Substitutions in a nanobody directed at a bacterial monooxygenase

The target is an antibiotic biosynthesis monooxygenase from Bacillales.

Target sequence: MESIVITAILKPKENMADQLLTELNKVLEASRAEAGCLNYVLHQSIEDDTFVLHETWKDKGALESHVASQHYQEYRANTADLVARREVFKLKTV

Starting nanobody, numbered sequentially along the chain: QVQLQESGGGLVQAGGSLRLSCAASGNIFVLDSMGWYRQAPGKEREFVAAIFWGDKMLYADSVKGRFTISRDNAKNTVYLQMNSLKPEDTAVYYCASLLDNYWGQGTQVTVSS

Folding the sequences together gives this model.
Amino acid sequence: MESIVITAILKPKENMADQLLTELNKVLEASRAEAGCLNYVLHQSIEDDTFVLHETWKDKGALESHVASQHYQEYRANTADLVARREVFKLKTV
Amino acid sequence: QVQLQESGGGLVQAGGSLRLSCAASGNIFVLDSMGWYRQAPGKEREFVAAIFWGDKMLYADSVKGRFTISRDNAKNTVYLQMNSLKPEDTAVYYCASLLDNYWGQGTQVTVSS
């Protein structure tokens, strides 16, 4: 199976960027430890407080295991009120 | 575009049962996994239950054995059967996509002692 690339774009709510970064760093560390995680990199825009995650998962099963993980569930729960907008692109490499 | 609408909340005595429904517009079950989260007053939102693309299920420890998540793909609906309810289960319950960012508006569940 081909790897799956995820790009997630997270715009924090006003005054929530530091809290959002804290949660993103937690999920980043745990996600990189997953056996199916091939890449997991966090960026912040140099022009505003927007964060971008670039992720590569071995296959669909690896992505599903990631989404099922405790650290992912906690990340979604803990960031629900910190983000103004979250966009997720599920990508294949062309 | 996906929209999620919860229903089935209400007031129930401790030990009682409720069944929450989450109707999705669009073909979300093909593209994502679905879950339930809850938020009590003054607390952070917490994970409750999830059902995944391959019908794998996950539950928070606090609800295992009492809550059951299920889905009906023909009706494009996810359910949360809540049995043996406790006052601690009182919260607004949200249906959500687990990977994408679709959330319902929430339905109130109140469990009286």

All structures and outcomes described here are predictions from a structural model, plausible but unconfirmed by measurement.

Round 1 changes the binder's Asp100 to Tyr. In CDR3, the aspartate forms a salt bridge with target Lys90 and backbone hydrogen bonds to Arg76 and Arg86. The model predicts improved binding, and the variant becomes the baseline. Tyrosine keeps the bond to Arg76 and rests on target Val88, while binder Arg45 gains contact with target Ala77. Covering the nonpolar valine probably repays the lost salt bridge.

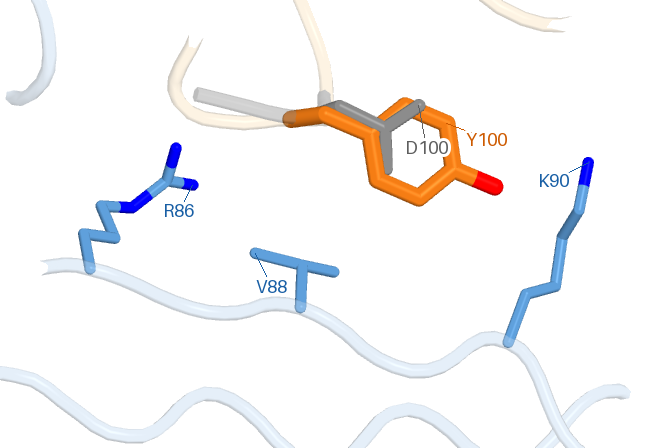
Asp100 to Tyr, with the old side chain gray, the new one orange, and target Arg86, Val88 and Lys90 blue. Throughout, dashed lines are the polar contacts of just the one model drawn; the text goes by what most predictions agree on, which may be fewer bonds.

Round 2 changes Tyr100 to Trp, replacing the ring that lies on target Val88. Calculations indicate that this strongly disfavors complex formation, so tyrosine stays. No reliable binding arrangement emerges, perhaps because the fused rings are too bulky here.

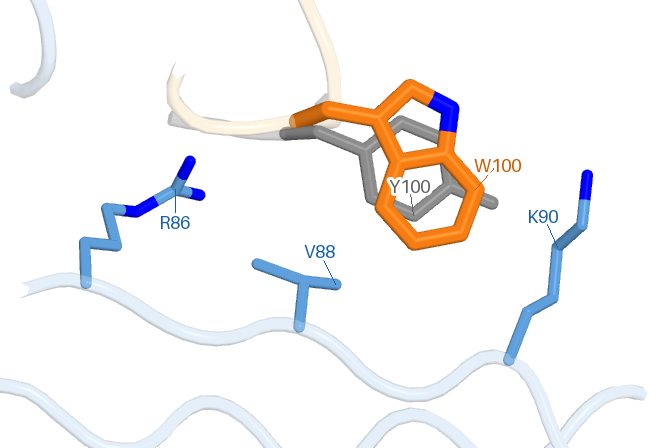
Tyr100 to Trp, beside target Arg86, Val88 and Lys90.

Round 3 changes Asn101 to Asp, at a CDR3 position lying against target Arg86. Predicted binding is on par with the baseline, which is retained. Aspartate keeps that contact and adds a salt bridge to target Arg76, whose benefit may be cancelled by the cost of stripping water from the charges.

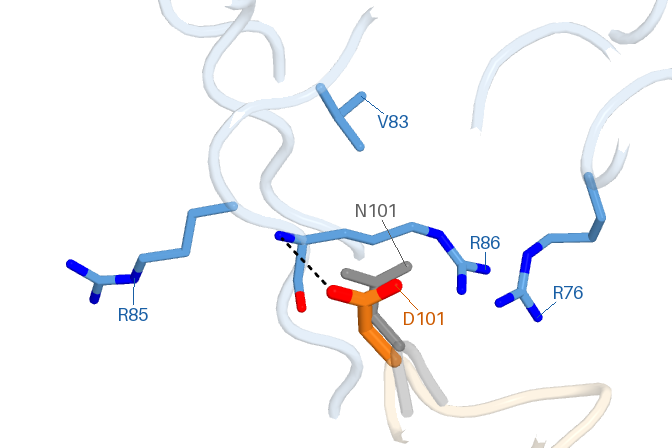
Asn101 to Asp, with target Arg76, Val83, Arg85 and Arg86.

Round 4 changes Phe52 to Ile in CDR2, where the ring touches the target's helical residues Glu64, Val67 and Ala68. Modelled binding improves, and Ile52 is carried forward. Isoleucine touches Ala68, and binder Arg45 loses target Ala77. The thinner set of contacts does not explain the gain, though a smaller side chain may sit more easily against the helix.

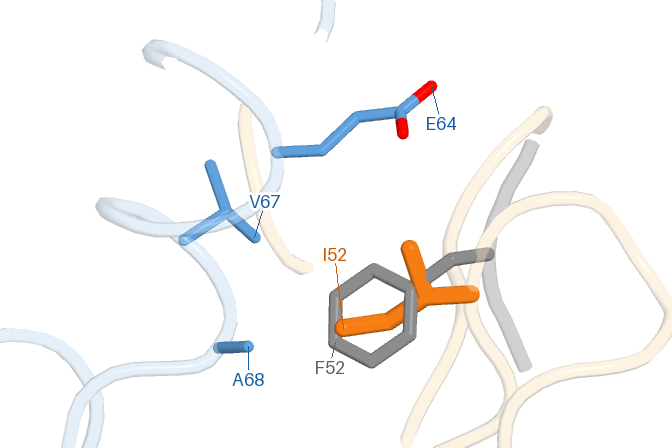
Phe52 to Ile, with target Glu64, Val67 and Ala68.

Round 5 changes Leu98 to Glu. This CDR3 leucine contacts target Val67 and makes backbone hydrogen bonds to Tyr72 and Arg76. Complex formation is computed to be strongly disfavored, and the baseline stands. The model cannot place the variant with confidence. With the neighboring residues as they are, a charge may be hard to accommodate.

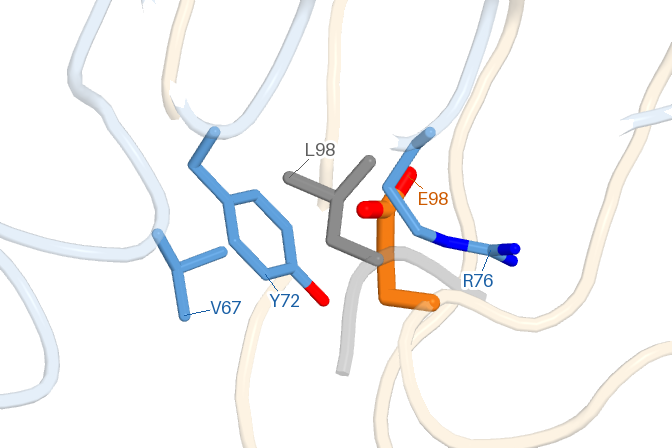
Leu98 to Glu, with target Val67, Tyr72 and Arg76.

Round 6 combines Leu58 to Ile in CDR2 with Ser97 to Arg and Leu99 to Tyr in CDR3. Leu58 touches target Ala68, Ser97 has a backbone bond to target Arg76, and Leu99 meets target Val88 and has a backbone bond to Arg86. As a binder, the variant is presumably far inferior to the baseline, and it is dropped. No dependable complex is found. The larger CDR3 residues may crowd the interface, but the three effects cannot be separated.

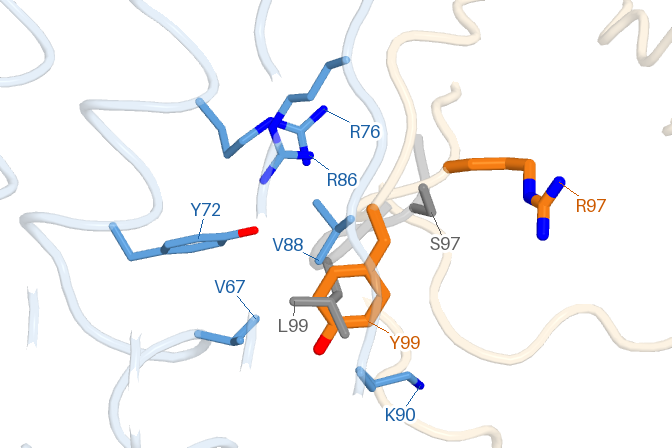
Leu99 to Tyr and Ser97 to Arg, with target residues including Arg76, Arg86 and Val88.

Round 7 changes Asn101 to Leu, replacing the amide next to target Arg86. The model reports severely impaired binding, so asparagine remains. The variant has no well-defined placement. Since the similarly sized aspartate is tolerated, lost polarity near the target's arginines is a likely cause.

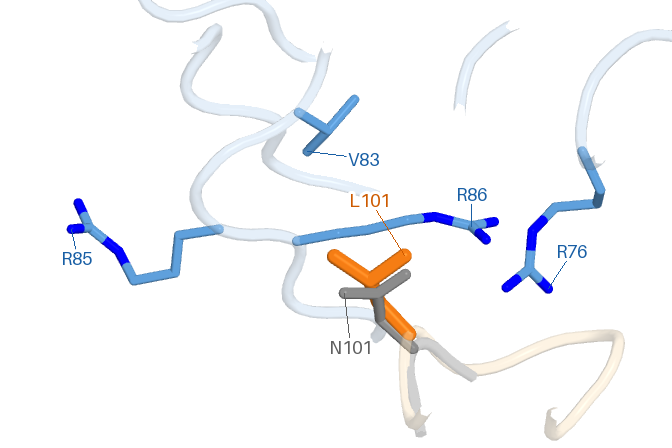
Asn101 to Leu, with target Arg76, Val83, Arg85 and Arg86.

Round 8 pairs Lys56 to Arg with Asn101 to Gln. Lys56, in CDR2, has no persistent target contact, while Asn101 leans on target Arg86. Calculations indicate that the pair favors complex formation, and both enter the baseline. Arg56 grazes target Ser65 and Ala68, Gln101 stays against Arg86, and the binder's framework Trp103 gains contact with target Arg76. Glutamine offers the same polar group with longer reach, but either substitution could be responsible.

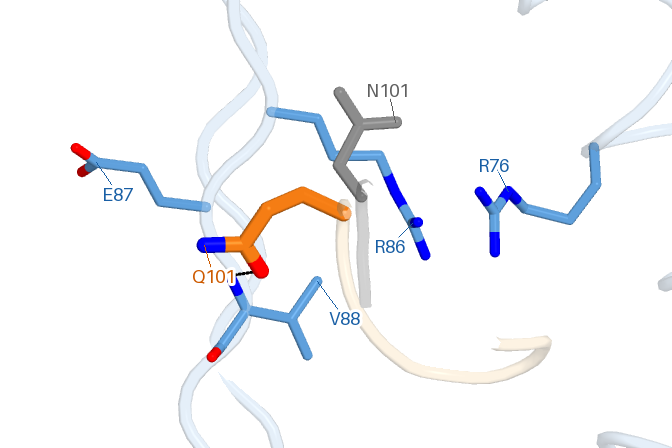
Asn101 to Gln, with target Arg76, Arg86, Glu87 and Val88.

Round 9 changes Ser97 to Gly, at a position joined to target Arg76 by a backbone bond. Expected binding falls far below the baseline, and serine is kept. The bond survives, and binder Gln101 gains hydrogen bonds to target Arg76 and Arg86. However, binder Ile52 loses target Glu64, Trp103 loses Arg76, and Tyr100 loses a backbone bond to Arg86 present in the baseline. Glycine's flexibility may unsettle the loop.

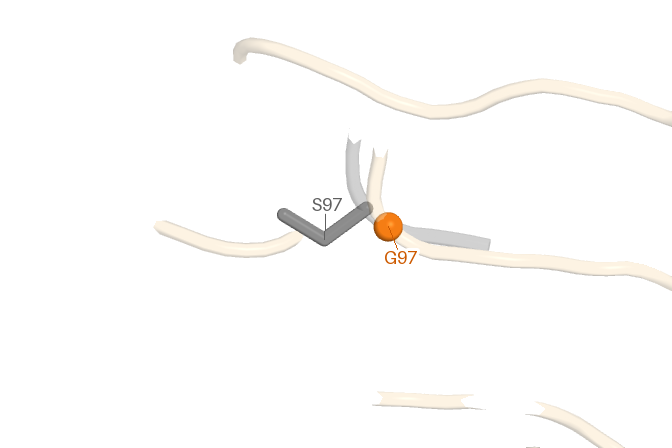
Ser97 to Gly, with no target residue near enough to be drawn.

Round 10 combines Arg56 to Lys with Leu99 to Phe. Arg56 brushes target Ser65 and Ala68, and Leu99 lies against target Leu63 and Val88. Modelled binding is greatly impaired, and neither is adopted. Lys56 forms a salt bridge with target Glu64, while Phe99 keeps the backbone bond to target Arg86 and touches Val67, Val88 and Lys90. These contacts do not explain the decline. Earlier baselines tolerate Lys56, so a poorly fitting ring is the likelier, though unproven, cause.

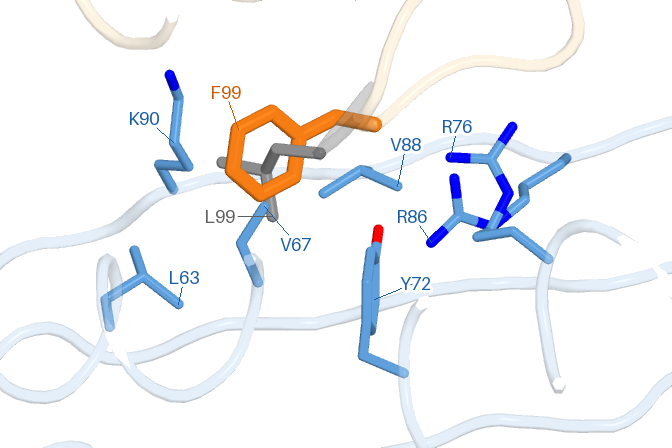
Leu99 to Phe, with target residues including Leu63, Val67, Val88 and Lys90.

Round 11 makes Ser97 to Arg alone, again at the backbone link to target Arg76. Calculations show complex formation strongly disfavored, leaving the baseline unchanged. No trustworthy arrangement results. Together with glycine, this suggests that the loop needs a residue that is small without being too flexible.

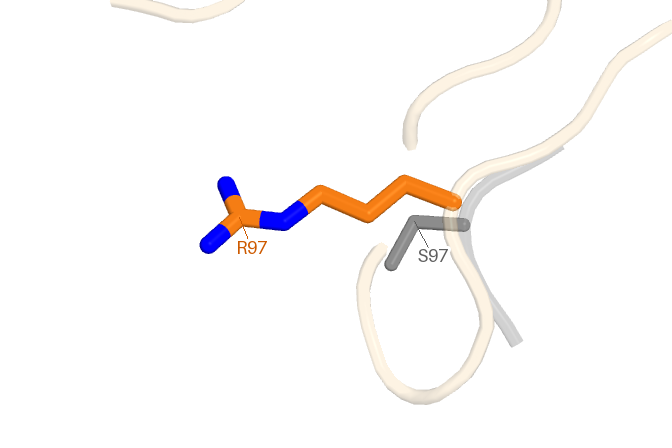
Ser97 to Arg, with no target residue close enough to show.

Round 12 changes Gly54 to Ser, at a CDR2 position without lasting target contact. The variant is presumably a better binder than the baseline and replaces it. Serine hydrogen-bonds to target Glu64, and binder Trp53 gains target Leu63 and Val67, while binder Ile52 loses Ala68 and Leu98 loses Val67. The new bond probably anchors CDR2 in a somewhat shifted position on the helix.

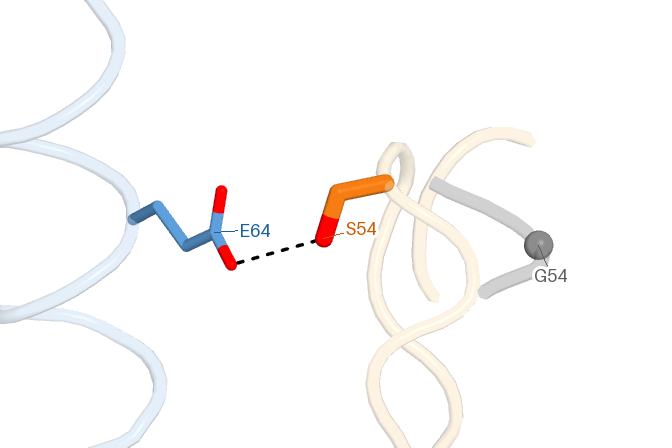
Gly54 to Ser beside target Glu64, with the old binder laid onto the new pose.

Round 13 combines Leu98 to Ile with Leu99 to Pro. Leu98 makes backbone bonds to target Tyr72 and Arg76, and Leu99 makes one to Arg86 while touching Val88. The model predicts much weaker binding, and both leucines stay. The variant's placement is uncertain. Proline lacks a backbone amide hydrogen and isoleucine branches close to the main chain, so either could disturb this bonded segment.

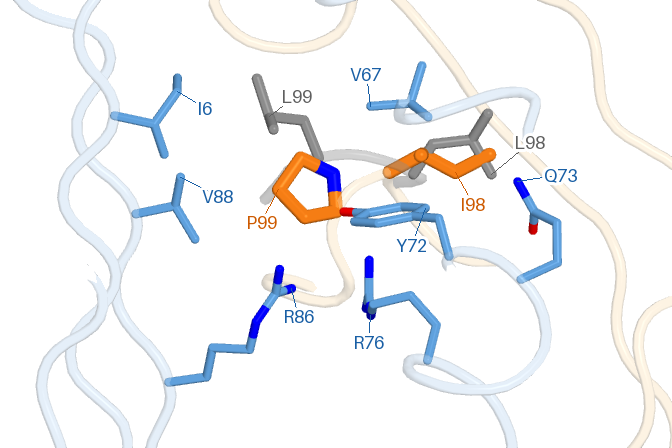
Leu98 to Ile and Leu99 to Pro, laid onto the earlier pose, with target residues including Tyr72, Arg76, Arg86 and Val88.

Round 14 changes Leu58 to Val, shortening a side chain that touches target Ala68. Calculations indicate a roughly neutral effect on complex formation, and the baseline is kept. Valine still reaches Ala68, as binder Ile52 now does, while binder Arg45 loses target Ala77. A smaller aliphatic group apparently suffices.

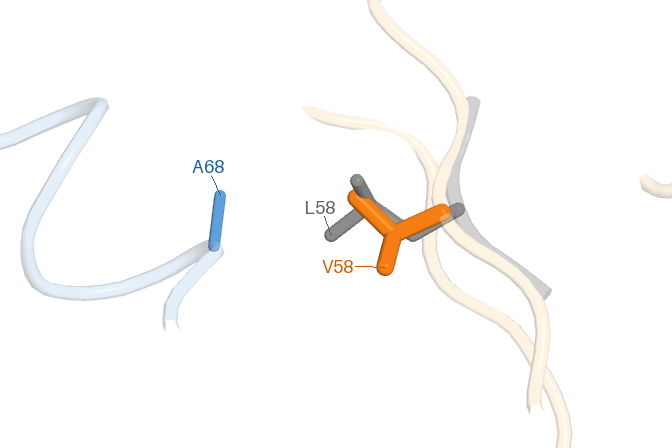
Leu58 to Val, beside target Ala68.

Round 15 combines Ile52 to Leu, Leu58 to Val and Leu98 to Glu. On the target, Ile52 touches Glu64, Leu58 touches Ala68, and Leu98 has backbone bonds to Tyr72 and Arg76. Predicted binding is superior to the baseline, and all three are carried forward. Leu52 spans Glu64 and Ala68, Val58 retains Ala68, and Glu98 keeps the backbone bonds while touching target Val67. Binder Ser54 adds a backbone bond to Glu64 and Leu99 reaches target Leu63, whereas binder Tyr37 loses its hydrogen bond to target Gln73 and Trp53 loses Val67. The glutamate rejected in round 5 is thus accommodated, possibly because its surroundings have changed, although no single substitution can take the credit.

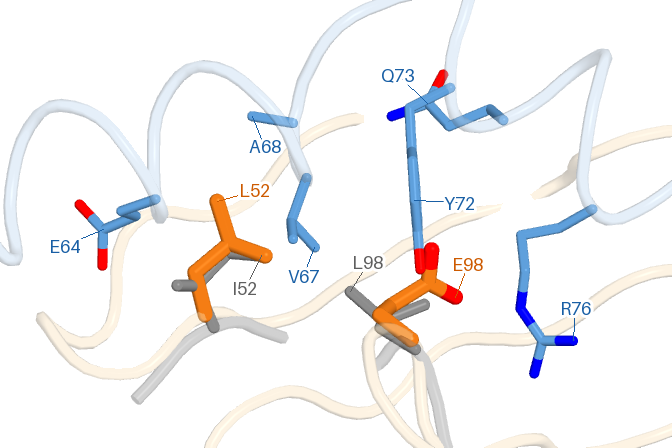
Leu98 to Glu and Ile52 to Leu, with target residues including Glu64, Val67, Ala68, Tyr72 and Arg76.

Round 16 changes Tyr100 to Arg. The tyrosine covers target Val88 and has backbone bonds to Arg76 and Arg86. Modelled binding is sharply impaired, so tyrosine remains. Arginine only skims Arg86 and Val88, the backbone bonds disappear, and binder Leu99 loses target Ile6. Repulsion from this basic patch is a likely reason.

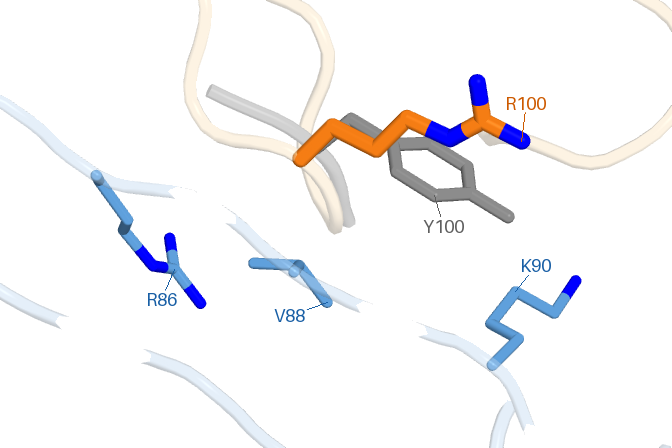
Tyr100 to Arg, with target Arg86, Val88 and Lys90.

Round 17 changes Gln101 to Arg, where glutamine rests against target Arg86. Calculations indicate that complex formation is heavily disfavored, and glutamine is retained. No convincing complex emerges, plausibly because the added positive charge faces target Arg76 and Arg86.

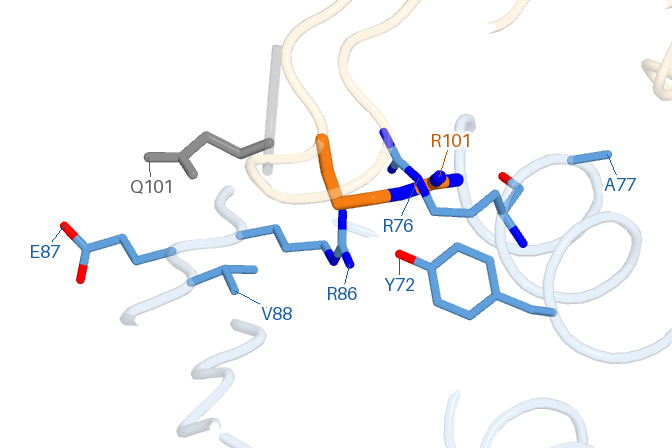
Gln101 to Arg, laid onto the earlier pose, with target residues including Arg76 and Arg86.

The best design is that of round 15, which has a confidently modelled interface and is predicted to bind far better than the start. It carries Leu52, Ser54, Arg56, Val58, Glu98, Tyr100 and Gln101.

Final sequence: QVQLQESGGGLVQAGGSLRLSCAASGNIFVLDSMGWYRQAPGKEREFVAAILWSDRMVYADSVKGRFTISRDNAKNTVYLQMNSLKPEDTAVYYCASELYQYWGQGTQVTVSS

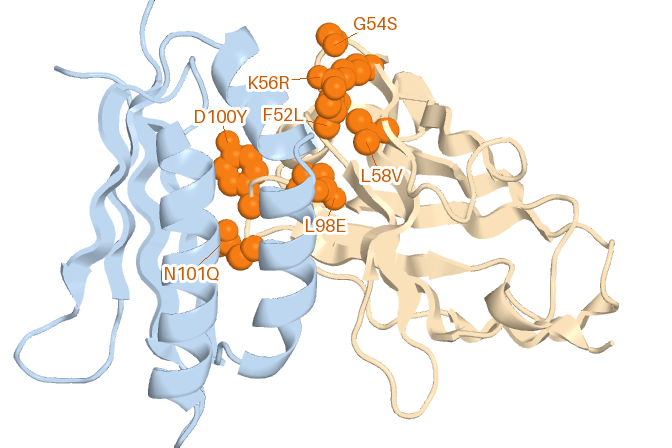
The whole final complex, with the target pale blue, the binder pale orange, and side chains that differ from the start as orange spheres.

The predictions favor a binder whose CDR3 residues 97 to 100 make backbone hydrogen bonds to target Tyr72, Arg76 and Arg86. They prefer serine at 97, leucine at 99 against target Ile6, Leu63 and Val88, tyrosine at 100 over Val88, and an amide or acid at 101. Position 98 takes leucine or, in a suitable setting, glutamate. In CDR2 they favor aliphatic residues at 52 and 58 near target Ala68, and serine at 54 to bond with target Glu64. Positions left unvaried complete the interface: binder Asp32 and Arg45 pair with target Lys90 and Asp81, respectively, and binder Tyr37, Phe47, Trp53 and Trp103 lie against the target's helices.

The predictions disfavor arginine at 97, 100 or 101, glycine at 97, tryptophan at 100 and leucine at 101. Aromatic residues and proline at 99 also appear unfavorable, although they are seen only alongside other substitutions.